Substitutions in an antibody Fv designed against a uL30 family ribosomal protein

The target was a uL30 family ribosomal protein with the sequence: MEETKKTKAKKESSFEKDLGENKNKIEHKPSHGSGKITVVIRIAGEVKVKPEVRETLDRLRLRRKYTCILVKTHDKALMGMVDRVKYHVSYGEIEKDILEKLIRARAMSVKKEKINAGDISDEIIKGKSLSDLGLKPFFRLHPPRGGIRSKIQYPKGVLGNNKQDINKLVERML

The starting Fv, numbered sequentially along each chain, was: VH: QITLKESGPTLVKPTQTLTLTCTFSGFSLSTSSYIESWIRQPPGKALEWLALIEYDEWTENNPSLKSRLTVTKDTSKNQVVLTMTNMDPVDTATYYCAREDEYGAFDYWGQGTLVTVSS VL: DIQMTQSPSSLSTSVGDRVTITCRASQGIDDELAWYQQKPGKAPKLLIYEANRLQSGVASRFSGSGSGTDFTFTISSLQPEDVATYFCQQVYTDVPTFGQGTKLEIK

Modelled complex:
């Protein structure tokens, strides 16, 4: 009995250690396909935009500064494009409450109809695109209140993968 | 070399509808992602932004003129068209088309066309 | 709408002089400001964007400074070809607005 409990405790401890080590990787990995959304924001850089970078930004619909798009976090092709332009954008995983605020403040209906931000955010998390929902496939954000102190890579600056801090940036740009 | 050229009537009577065309040379509207705007300047007064059309034909109008303005794009002719209804003498101005840069400023302008609205 | 107020409305000065034109926004606009030159009968020409960045192909005697609500446009040494009207533009909001302009003349 004591040995059996100790053996089970060791396996559970080993399992918990593996879970502990994998927690950071799992929490960092794209969603399980259950609605994890990455928001990507074009930031005007200090450096002229090279032609190949400009083409990638155009294909992402990030042509003008402070334009914002939504990408499914597990979409490897689109996330690869985002990485290619990481010196010109800020991105990270958006929380549902911030997504709803974003849609309420900035979503534009193609037919200029009223929208329900709660319903729209729910459908986006379920996997629908903005276009599927009759919305313009990008947002135009307000310049960030308080300004941008540094246009270098996160965490010392605003560019690149801001992880969860992207939610603070989005809220400052509504 | 990129050029923009406005064309259309120079004299319009009150209540008539104005139609202006902007013709682009040196780049293709069908393959570019640029935003085009219409801007006017009454004689001796400040410029006023009227409307824009995006590369995917999304449009936005100045709220003060919203119901009077329509902007369309004809990529086969490389043209953007402004339609403005119910013209009034206060609408007398030089009308420009312009291309927006990535910072929201207008880096290319047409030569402008003066439209006079009078009886 | 954000009102853009320029000062002075006109200015007459000599070749070689330093010219300073100011633009004030009715609310903070960060660095979201452009400066244009417009010669009689011609379209505006973009000189300065993002308050202080010189547009490609524009002479280095032109410069801009400021942020927030108060902006300054400077010509370091006036040339005869600089006779024009100069105006600012905010691009901070979805409806860009322009200053009334400053008419610059040579004495």
């Amino acid at each position: 009995m004591e040995e059996t409990k100790k053996t089970k405790a060791k396996k559970e401890s080993s399992f918990e250690k593996d879970l502990g080590e994998n927690k950071n990787k799992i929490e960092h990995k794209p969603s399980h396909g259950s609605g994890k959304i990455t928001v990507v924001i074009r930031i005007a850089g200090e450096v002229k935009v090279k032609p190949e970078v400009r083409e990638t930004l155009d294909r992402l619909r990030l042509r003008r500064k402070y334009t914002c798009i939504l990408v499914k976090t597990h979409d490897k092709a689109l996330m690869g494009m985002v990485d290619r332009v990481k010196y010109h954008v800020s991105y990270g995983e958006i929380e549902k409450d911030i997504l709803e605020k974003l849609i309420r403040a900035r979503a534009m209906s193609v037919k200029k109809e009223k929208i329900n931000a709660g319903d729209i955010s729910d459908e986006i998390i379920k996997g629908k695109s903005l276009s599927d929902l009759g919305l313009k496939p990008f947002f135009r954000l307000h310049p960030p209140r308080g300004g941008i102190r540094s246009k270098i890579q996160y965490p010392k600056g605003v560019l690149g993968n801001n992880k969860q801090d992207i939610n603070k940036l989005v809220e400052r740009m509504l | 070399q990129i050029t923009l050229k406005e064309s259309g009537p120079t004299l319009v009577k009150p209540t008539q509808t104005l139609t202006l065309t902007c013709t682009f040379s040196g780049f293709s509207l069908s393959t570019s992602s640029y935003i085009e705007s219409w801007i006017r300047q009454p004689p001796g007064k400040a410029l006023e932004w009227l409307a824009l059309i995006e590369y995917d034909e999304w449009t936005e109008n100045n709220p003060s003129l919203k119901s009077r303005l329509t902007v369309t794009k004809d990529t086969s002719k490389n043209q953007v068209v402004l339609t403005m209804t119910n013209m009034d003498p206060v609408d007398t101005a030089t009308y420009y088309c312009a291309r927006e840069d990535e910072y929201g400023a207008f880096d290319y302008w047409g030569q402008g066309t003066l439209v006079t609205v009078s009886s | 709408d954000i009102q853009m107020t320029q000062s002075p409305s006109s200015l007459s000065t000599s070749v070689g002089d330093r010219v300073t034109i100011t633009c004030r926004a009715s609310q903070g606009i960060d660095d979201e400001l452009a400066w244009y030159q417009q010669k009689p009968g011609k379209a505006p020409k973009l000189l300065i964007y993002e308050a202080n960045r010189l547009q490609s192909g524009v002479a280095s005697r032109f410069s801009g400074s400021g942020s927030g609500t108060d902006f300054t446009f400077t010509i370091s040494s006036l040339q005869p070809e600089d006779v024009a009207t100069y105006f600012c533009q905010q691009v901070y909001t979805d409806v860009p607005t322009f200053g009334q302009g400053t008419k610059l003349e040579i004495k």

All structures and binding effects described here were computed, and experiments might show something different.

Changing VH Glu100 to Asp probably lowered the predicted affinity below that of the starting design, which remained the baseline. In CDR-H3, the glutamate had rested against target Arg64 and formed a salt bridge with it, whereas the mutant could not be placed reliably on the target. Aspartate keeps the charge but is one methylene shorter, which suggested that reach mattered here.

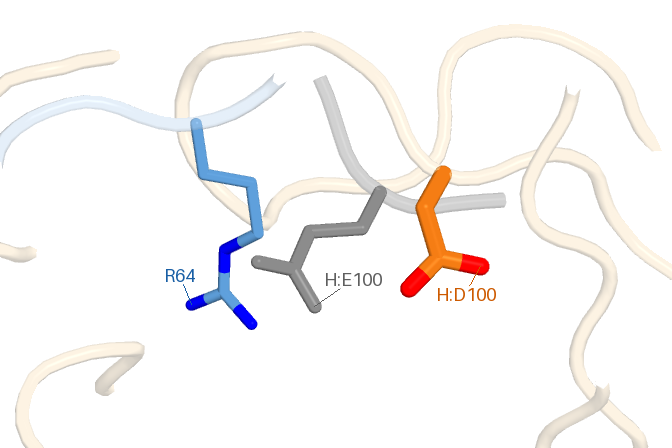
VH Glu100 to Asp beside target Arg64, with the old side chain in gray, the new one in orange and the target in blue. These views use one predicted model apiece and draw its polar contacts as dashes; the discussion ignores those that don't recur across predictions.

With VL Arg53 changed to Tyr, the modelled interaction suffered, and the substitution was dropped. This CDR-L2 arginine had hydrogen-bonded to the backbone of target Gly45, although it lay near the like charge of target Lys151. Losing that bond may have outweighed any relief from repulsion, but the mutant gave no dependable complex in which to check this.

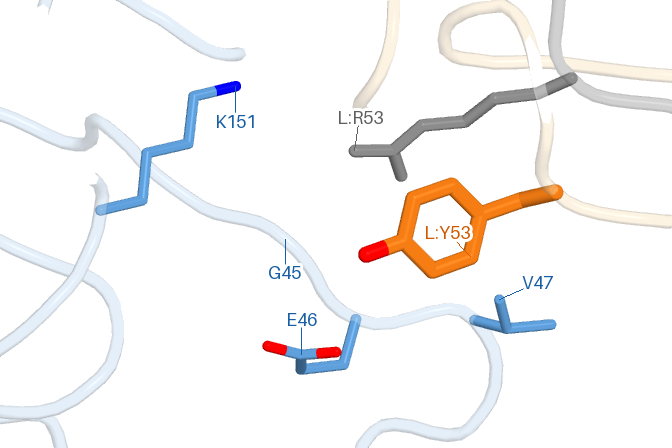
VL Arg53 to Tyr, shown with target Gly45, Glu46, Val47 and Lys151.

According to the model, VH Gly104 to Glu probably left affinity about the same. The CDR-H3 glycine had only grazed target Arg64, while the glutamate lay against it and formed a salt bridge as the Fv shifted. The cost of desolvating a charge or restricting a flexible loop may have cancelled the gain. The baseline kept its glycine.

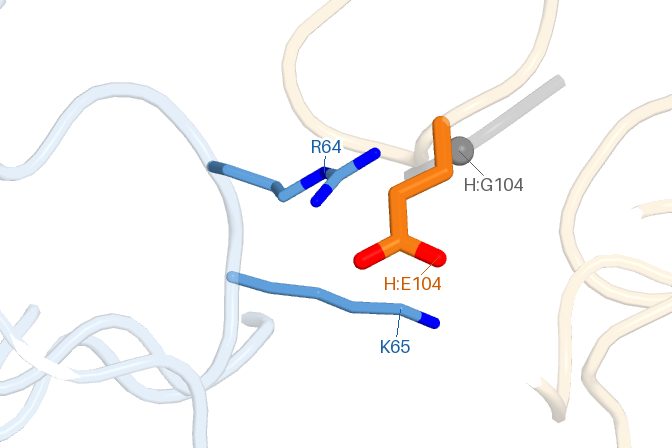
VH Gly104 to Glu, shown with target Arg64 and Lys65.

The predicted affinity of the VH Tyr55 to Gly mutant came out ahead of the baseline. The CDR-H2 tyrosine had packed against and hydrogen-bonded to target Arg61, whereas glycine made only marginal contact with target Arg63. The Fv repositioned, and VH Tyr103 gained a hydrogen bond to the backbone of target Gly45. Meanwhile, VH Glu54 lost its salt bridge to target Lys136, and VH Trp58 lost contact with target Ser109. Removing the ring may have allowed a better overall fit despite these losses. This mutant became the baseline.

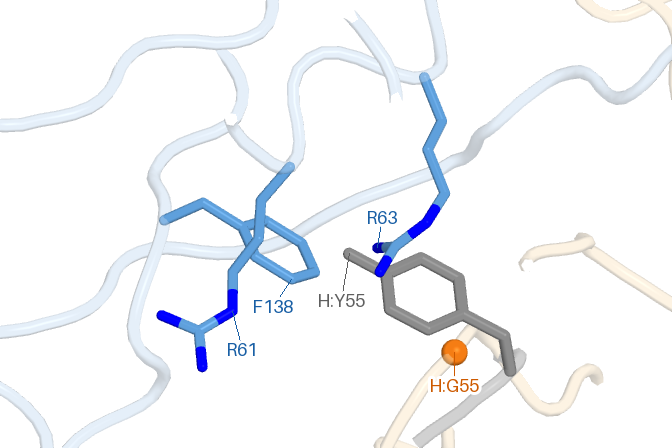
VH Tyr55 to Gly, shown with target Arg61, Arg63 and Phe138.

For VH Glu102 to Asp, computed affinity probably stayed level with the baseline, and glutamate was retained. Either acid at this CDR-H3 position formed salt bridges with target Arg42 and Arg54 and a backbone-to-backbone hydrogen bond with target Lys65. The binding geometry shifted, moving VH Tyr103 from target Ala44 to Gly45, breaking the salt bridge between VL Glu32 and target Lys65, and separating VL Arg53 from target Lys151. Unlike VH position 100, this site appeared to tolerate a shorter acid, presumably because its partners stayed within reach.

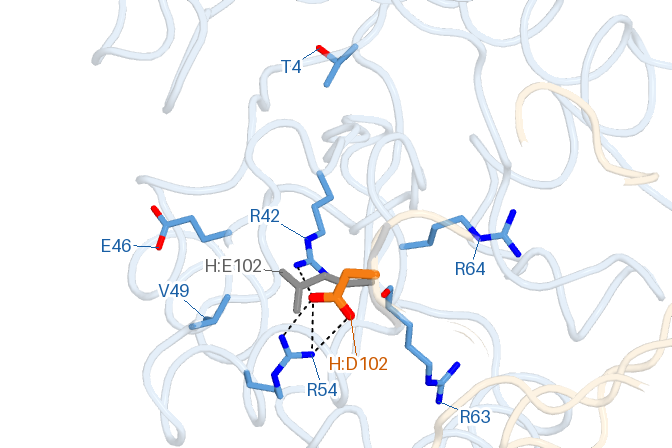
VH Glu102 to Asp among target residues including Arg42, Arg54, Arg63 and Arg64.

When VL Asp30 was changed to Ser, the predicted interaction benefited. The CDR-L1 aspartate had scarcely reached target Pro143, but serine settled against it as the Fv shifted. A small neutral residue is plausibly a better neighbor for the nonpolar proline ring than a strongly hydrated carboxylate. The serine joined VH Gly55 in the baseline.

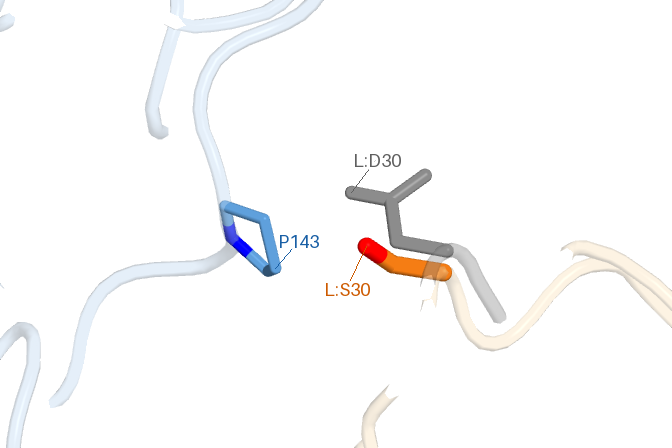
VL Asp30 to Ser beside target Pro143.

In the model, VL Val95 to Leu probably did not alter affinity. Neither residue at this CDR-L3 position made a persistent contact with the target, although the Fv moved. An exchange of similar hydrophobic side chains outside the contact surface was consistent with a neutral result, and valine stayed.

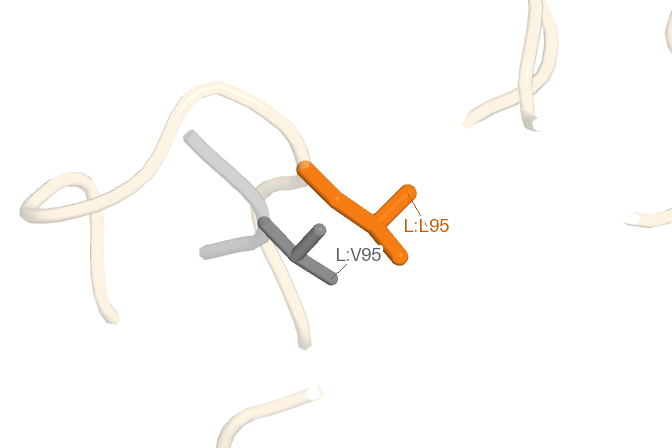
VL Val95 to Leu, with no target residue near enough to be drawn.

Set against the baseline, the VH Glu54 to Tyr mutant came out far behind in predicted affinity. The CDR-H2 glutamate had formed salt bridges with target Arg63 and Arg140 and packed against target Arg63 and Phe138. No reliable binding mode emerged with tyrosine, probably because a bulky neutral ring could not replace an acid between these arginines. The substitution was discarded.

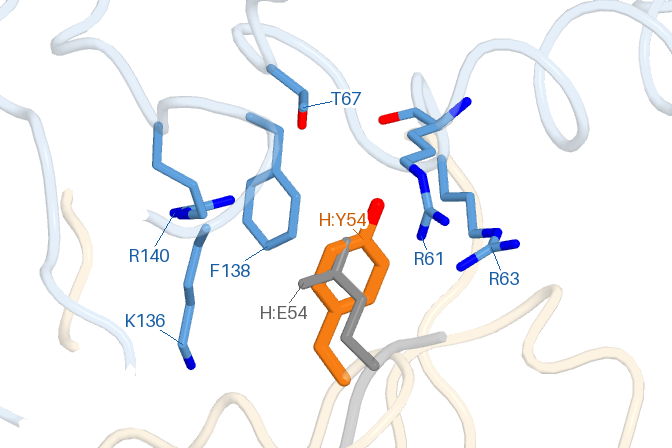
VH Glu54 to Tyr among target residues including Arg63, Phe138 and Arg140.

Combining VH Tyr103 to Pro with VH Gly104 to Asn probably sank the predicted affinity far below the baseline, and neither was kept. In CDR-H3, the tyrosine had contacted target Ala44, Lys48 and Lys65 and hydrogen-bonded to the backbone of target Gly45, while the glycine brushed target Arg64. The mutant's placement was uncertain. Loss of the aromatic contacts or an altered loop conformation could have been responsible, but the effects of the substitutions could not be separated.

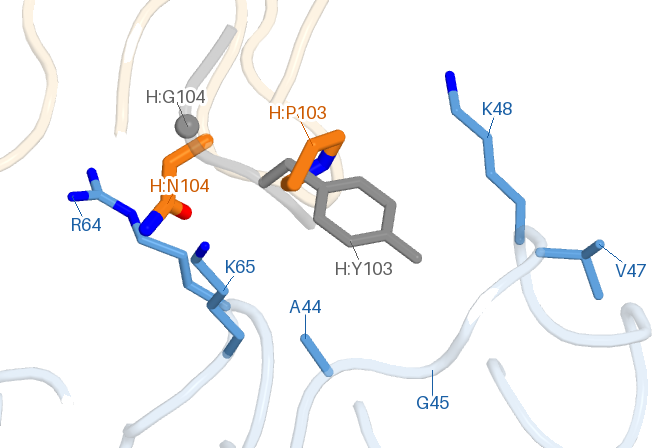
VH Tyr103 to Pro and VH Gly104 to Asn, laid onto the earlier design's pose, with target residues including Ala44, Gly45, Lys48, Arg64 and Lys65.

With VH Gly55 to Tyr and VL Glu50 to Tyr together, the modelled interaction suffered severely. The first restored the ring whose removal had been favored, and the second took away a CDR-L2 acid that had lain against target Lys65 in a salt bridge. Both could have contributed, and no trustworthy complex was obtained. The baseline was unchanged.

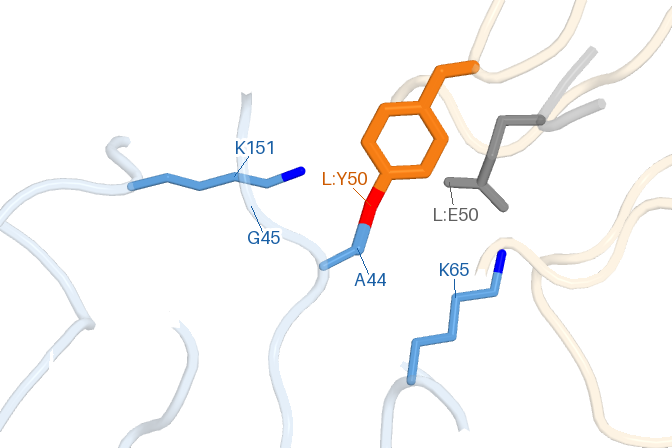
VL Glu50 to Tyr, shown with target Ala44, Gly45, Lys65 and Lys151.

Per the model, VH Ile35 to Gln with VL Gln55 to Trp probably lowered affinity by a wide margin. In CDR-H1, isoleucine had lightly touched target Arg64 and Arg140, and glutamine kept only the former contact. In CDR-L2, tryptophan gave up a hydrogen bond to target Lys48 and found no stable replacement. As the Fv shifted, VH Tyr34 and Glu100 gained packing against target Arg63 and Arg64, respectively, but VH Glu54 lost its packing and salt bridge with target Arg63, and VH Glu102 no longer rested against target Arg42. The damage may therefore have spread beyond the substituted sites. Neither change was carried forward.

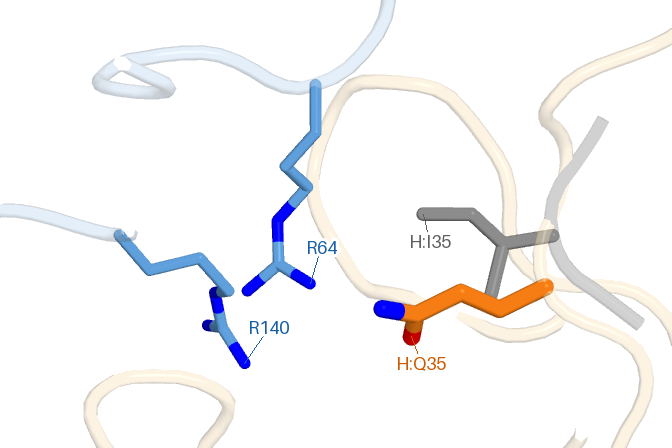
VH Ile35 to Gln, shown with target Arg64 and Arg140.

The mutant carrying VH Tyr34 to Leu and VL Thr93 to Asn came out ahead of the baseline in computed affinity. The CDR-H1 tyrosine had packed against and hydrogen-bonded to target Arg54, whereas leucine only skimmed target Arg63. However, its neighbors VH Ser33 and Ile35 both gained packing against that arginine. VL position 93, in CDR-L3, made no lasting target contact before or after. A closer fit of CDR-H1 around target Arg63 was a plausible explanation, although neither substitution was tested alone. Both entered the baseline.

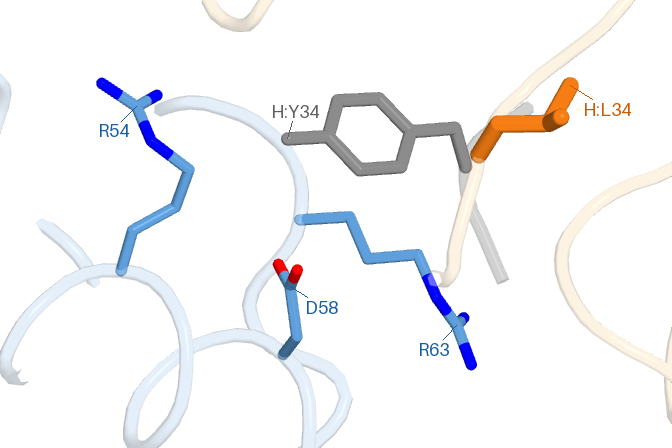
VH Tyr34 to Leu, shown with target Arg54, Asp58 and Arg63.

For VH Gly104 to Phe with VL Ser30 to Phe, expected affinity probably fell far below the baseline, and the pair was dropped. The glycine had sat at the edge of target Arg64 and the serine against target Pro143, but the mutant had no well-defined position on the target. A large rigid ring may have crowded either site. Since VH position 104 had tolerated glutamate, glycine itself did not appear essential there.

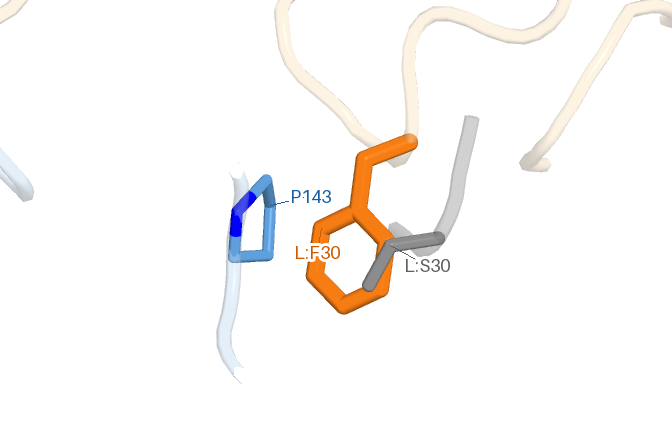
VL Ser30 to Phe beside target Pro143.

When VH Glu54 to Tyr was paired with VL Arg53 to Thr, the predicted interaction suffered greatly, and the baseline stood. The mutant lacked the acid that bridged target Arg63 and Arg140, and its binding mode was unresolved. VL Arg53 had by then made only glancing contact with target Val47. The VH substitution had already caused a large predicted loss alone and could account for this one, leaving the effect of threonine unknown.

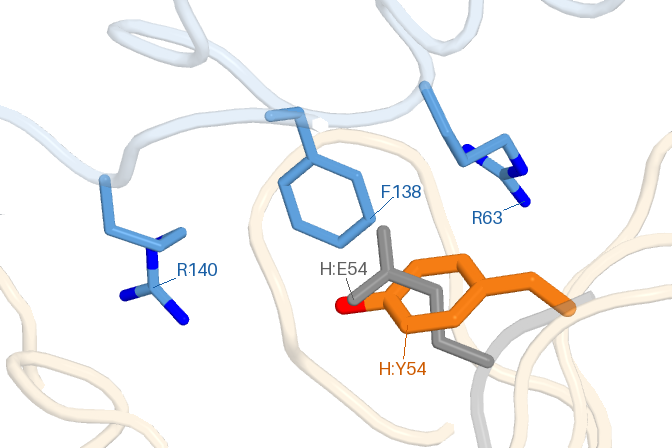
VH Glu54 to Tyr, shown with target Arg63, Phe138 and Arg140.

The model indicated that VH Gly55 to Trp probably reduced affinity sharply. Where glycine had just reached target Arg63, tryptophan lay against target Arg59. VH Ser33 switched its hydrogen bond from target Arg63 to Asp58, and VH Glu54 lost both its packing and its salt bridge with target Arg63. A regained salt bridge between VL Glu32 and target Lys65 evidently did not compensate. Together with the tyrosine results, this suggested that bulk at VH position 55 kept nearby residues from engaging target Arg63. Glycine was retained.

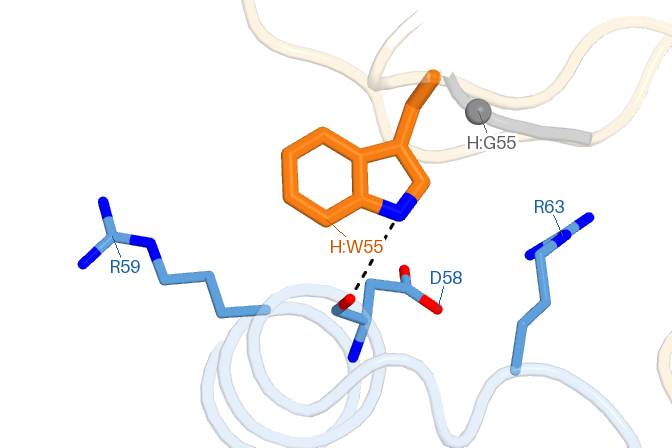
VH Gly55 to Trp, shown with target Asp58, Arg59 and Arg63.

The predicted affinity of the VL Tyr92 to Ser mutant came out behind the baseline. The CDR-L3 tyrosine had rested on target His142 and Pro143, whereas serine made only slight contact with target Arg64. VH Trp58 also exchanged contact with target Met108 for Pro137. Serine was probably too small to cover the histidine and proline rings, and tyrosine was kept.

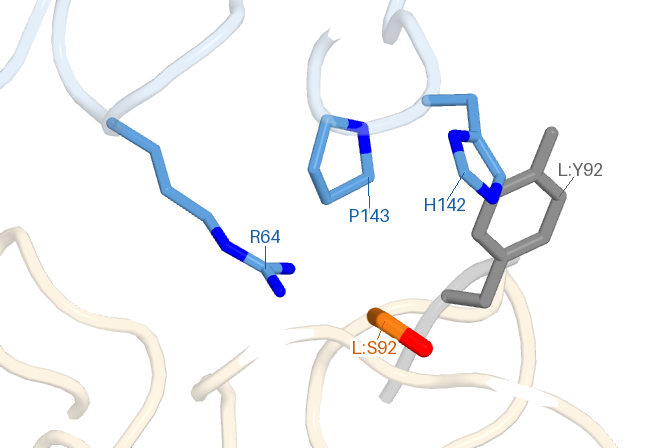
VL Tyr92 to Ser, shown with target Arg64, His142 and Pro143.

The best design overall carried VH Tyr34 to Leu, VH Tyr55 to Gly, VL Asp30 to Ser and VL Thr93 to Asn. It was predicted to bind far better than the starting Fv, and its interface was modelled with confidence. Its sequence was: VH: QITLKESGPTLVKPTQTLTLTCTFSGFSLSTSSLIESWIRQPPGKALEWLALIEGDEWTENNPSLKSRLTVTKDTSKNQVVLTMTNMDPVDTATYYCAREDEYGAFDYWGQGTLVTVSS VL: DIQMTQSPSSLSTSVGDRVTITCRASQGISDELAWYQQKPGKAPKLLIYEANRLQSGVASRFSGSGSGTDFTFTISSLQPEDVATYFCQQVYNDVPTFGQGTKLEIK

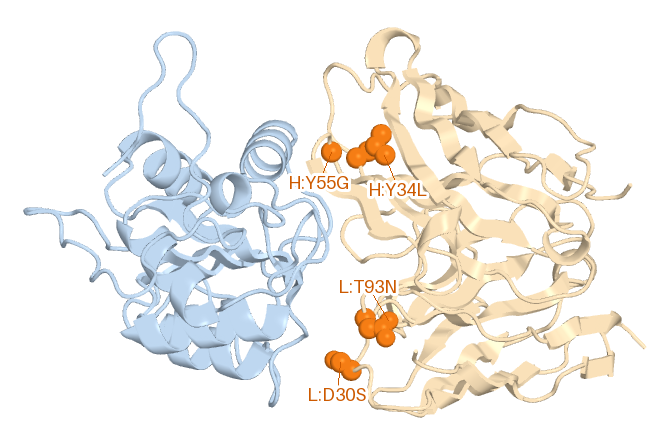
The final complex, with the target in pale blue, the Fv in pale orange and the side chains that differ from the start as orange spheres.

Overall, the predictions favored acidic side chains matched to the target's basic surface. In the final complex, VH Glu54 paired with target Arg63 and Arg140, VH Glu100 with target Arg64, VH Glu102 with target Arg42 and Arg54, and VL Glu50 with target Lys65. Glutamate was preferred to aspartate at VH position 100, while either served at 102. Salt bridges from VH Glu57 to target Arg61 and Arg63, and from VH Glu60 to target Lys136, extended this network but were not tested. Aromatic residues supplied packing, with VL Tyr92 on target His142 and Pro143, VH Tyr103 on target Lys65, and the untested VH Trp58 on target Met108, Val110, Lys136 and Phe138.

The predictions also favored small residues where a close fit seemed to matter: glycine at VH position 55 near target Arg63, and serine at VL position 30 against target Pro143. VH Leu34 and VL Asn93 were supported only as a pair. An additional salt bridge, as at VH position 104, was not enough in itself to improve predicted binding. The clearest changes to avoid were replacing the acid at VH position 54 with an aromatic residue, placing a large ring at VH position 55, and removing the ring from VL position 92.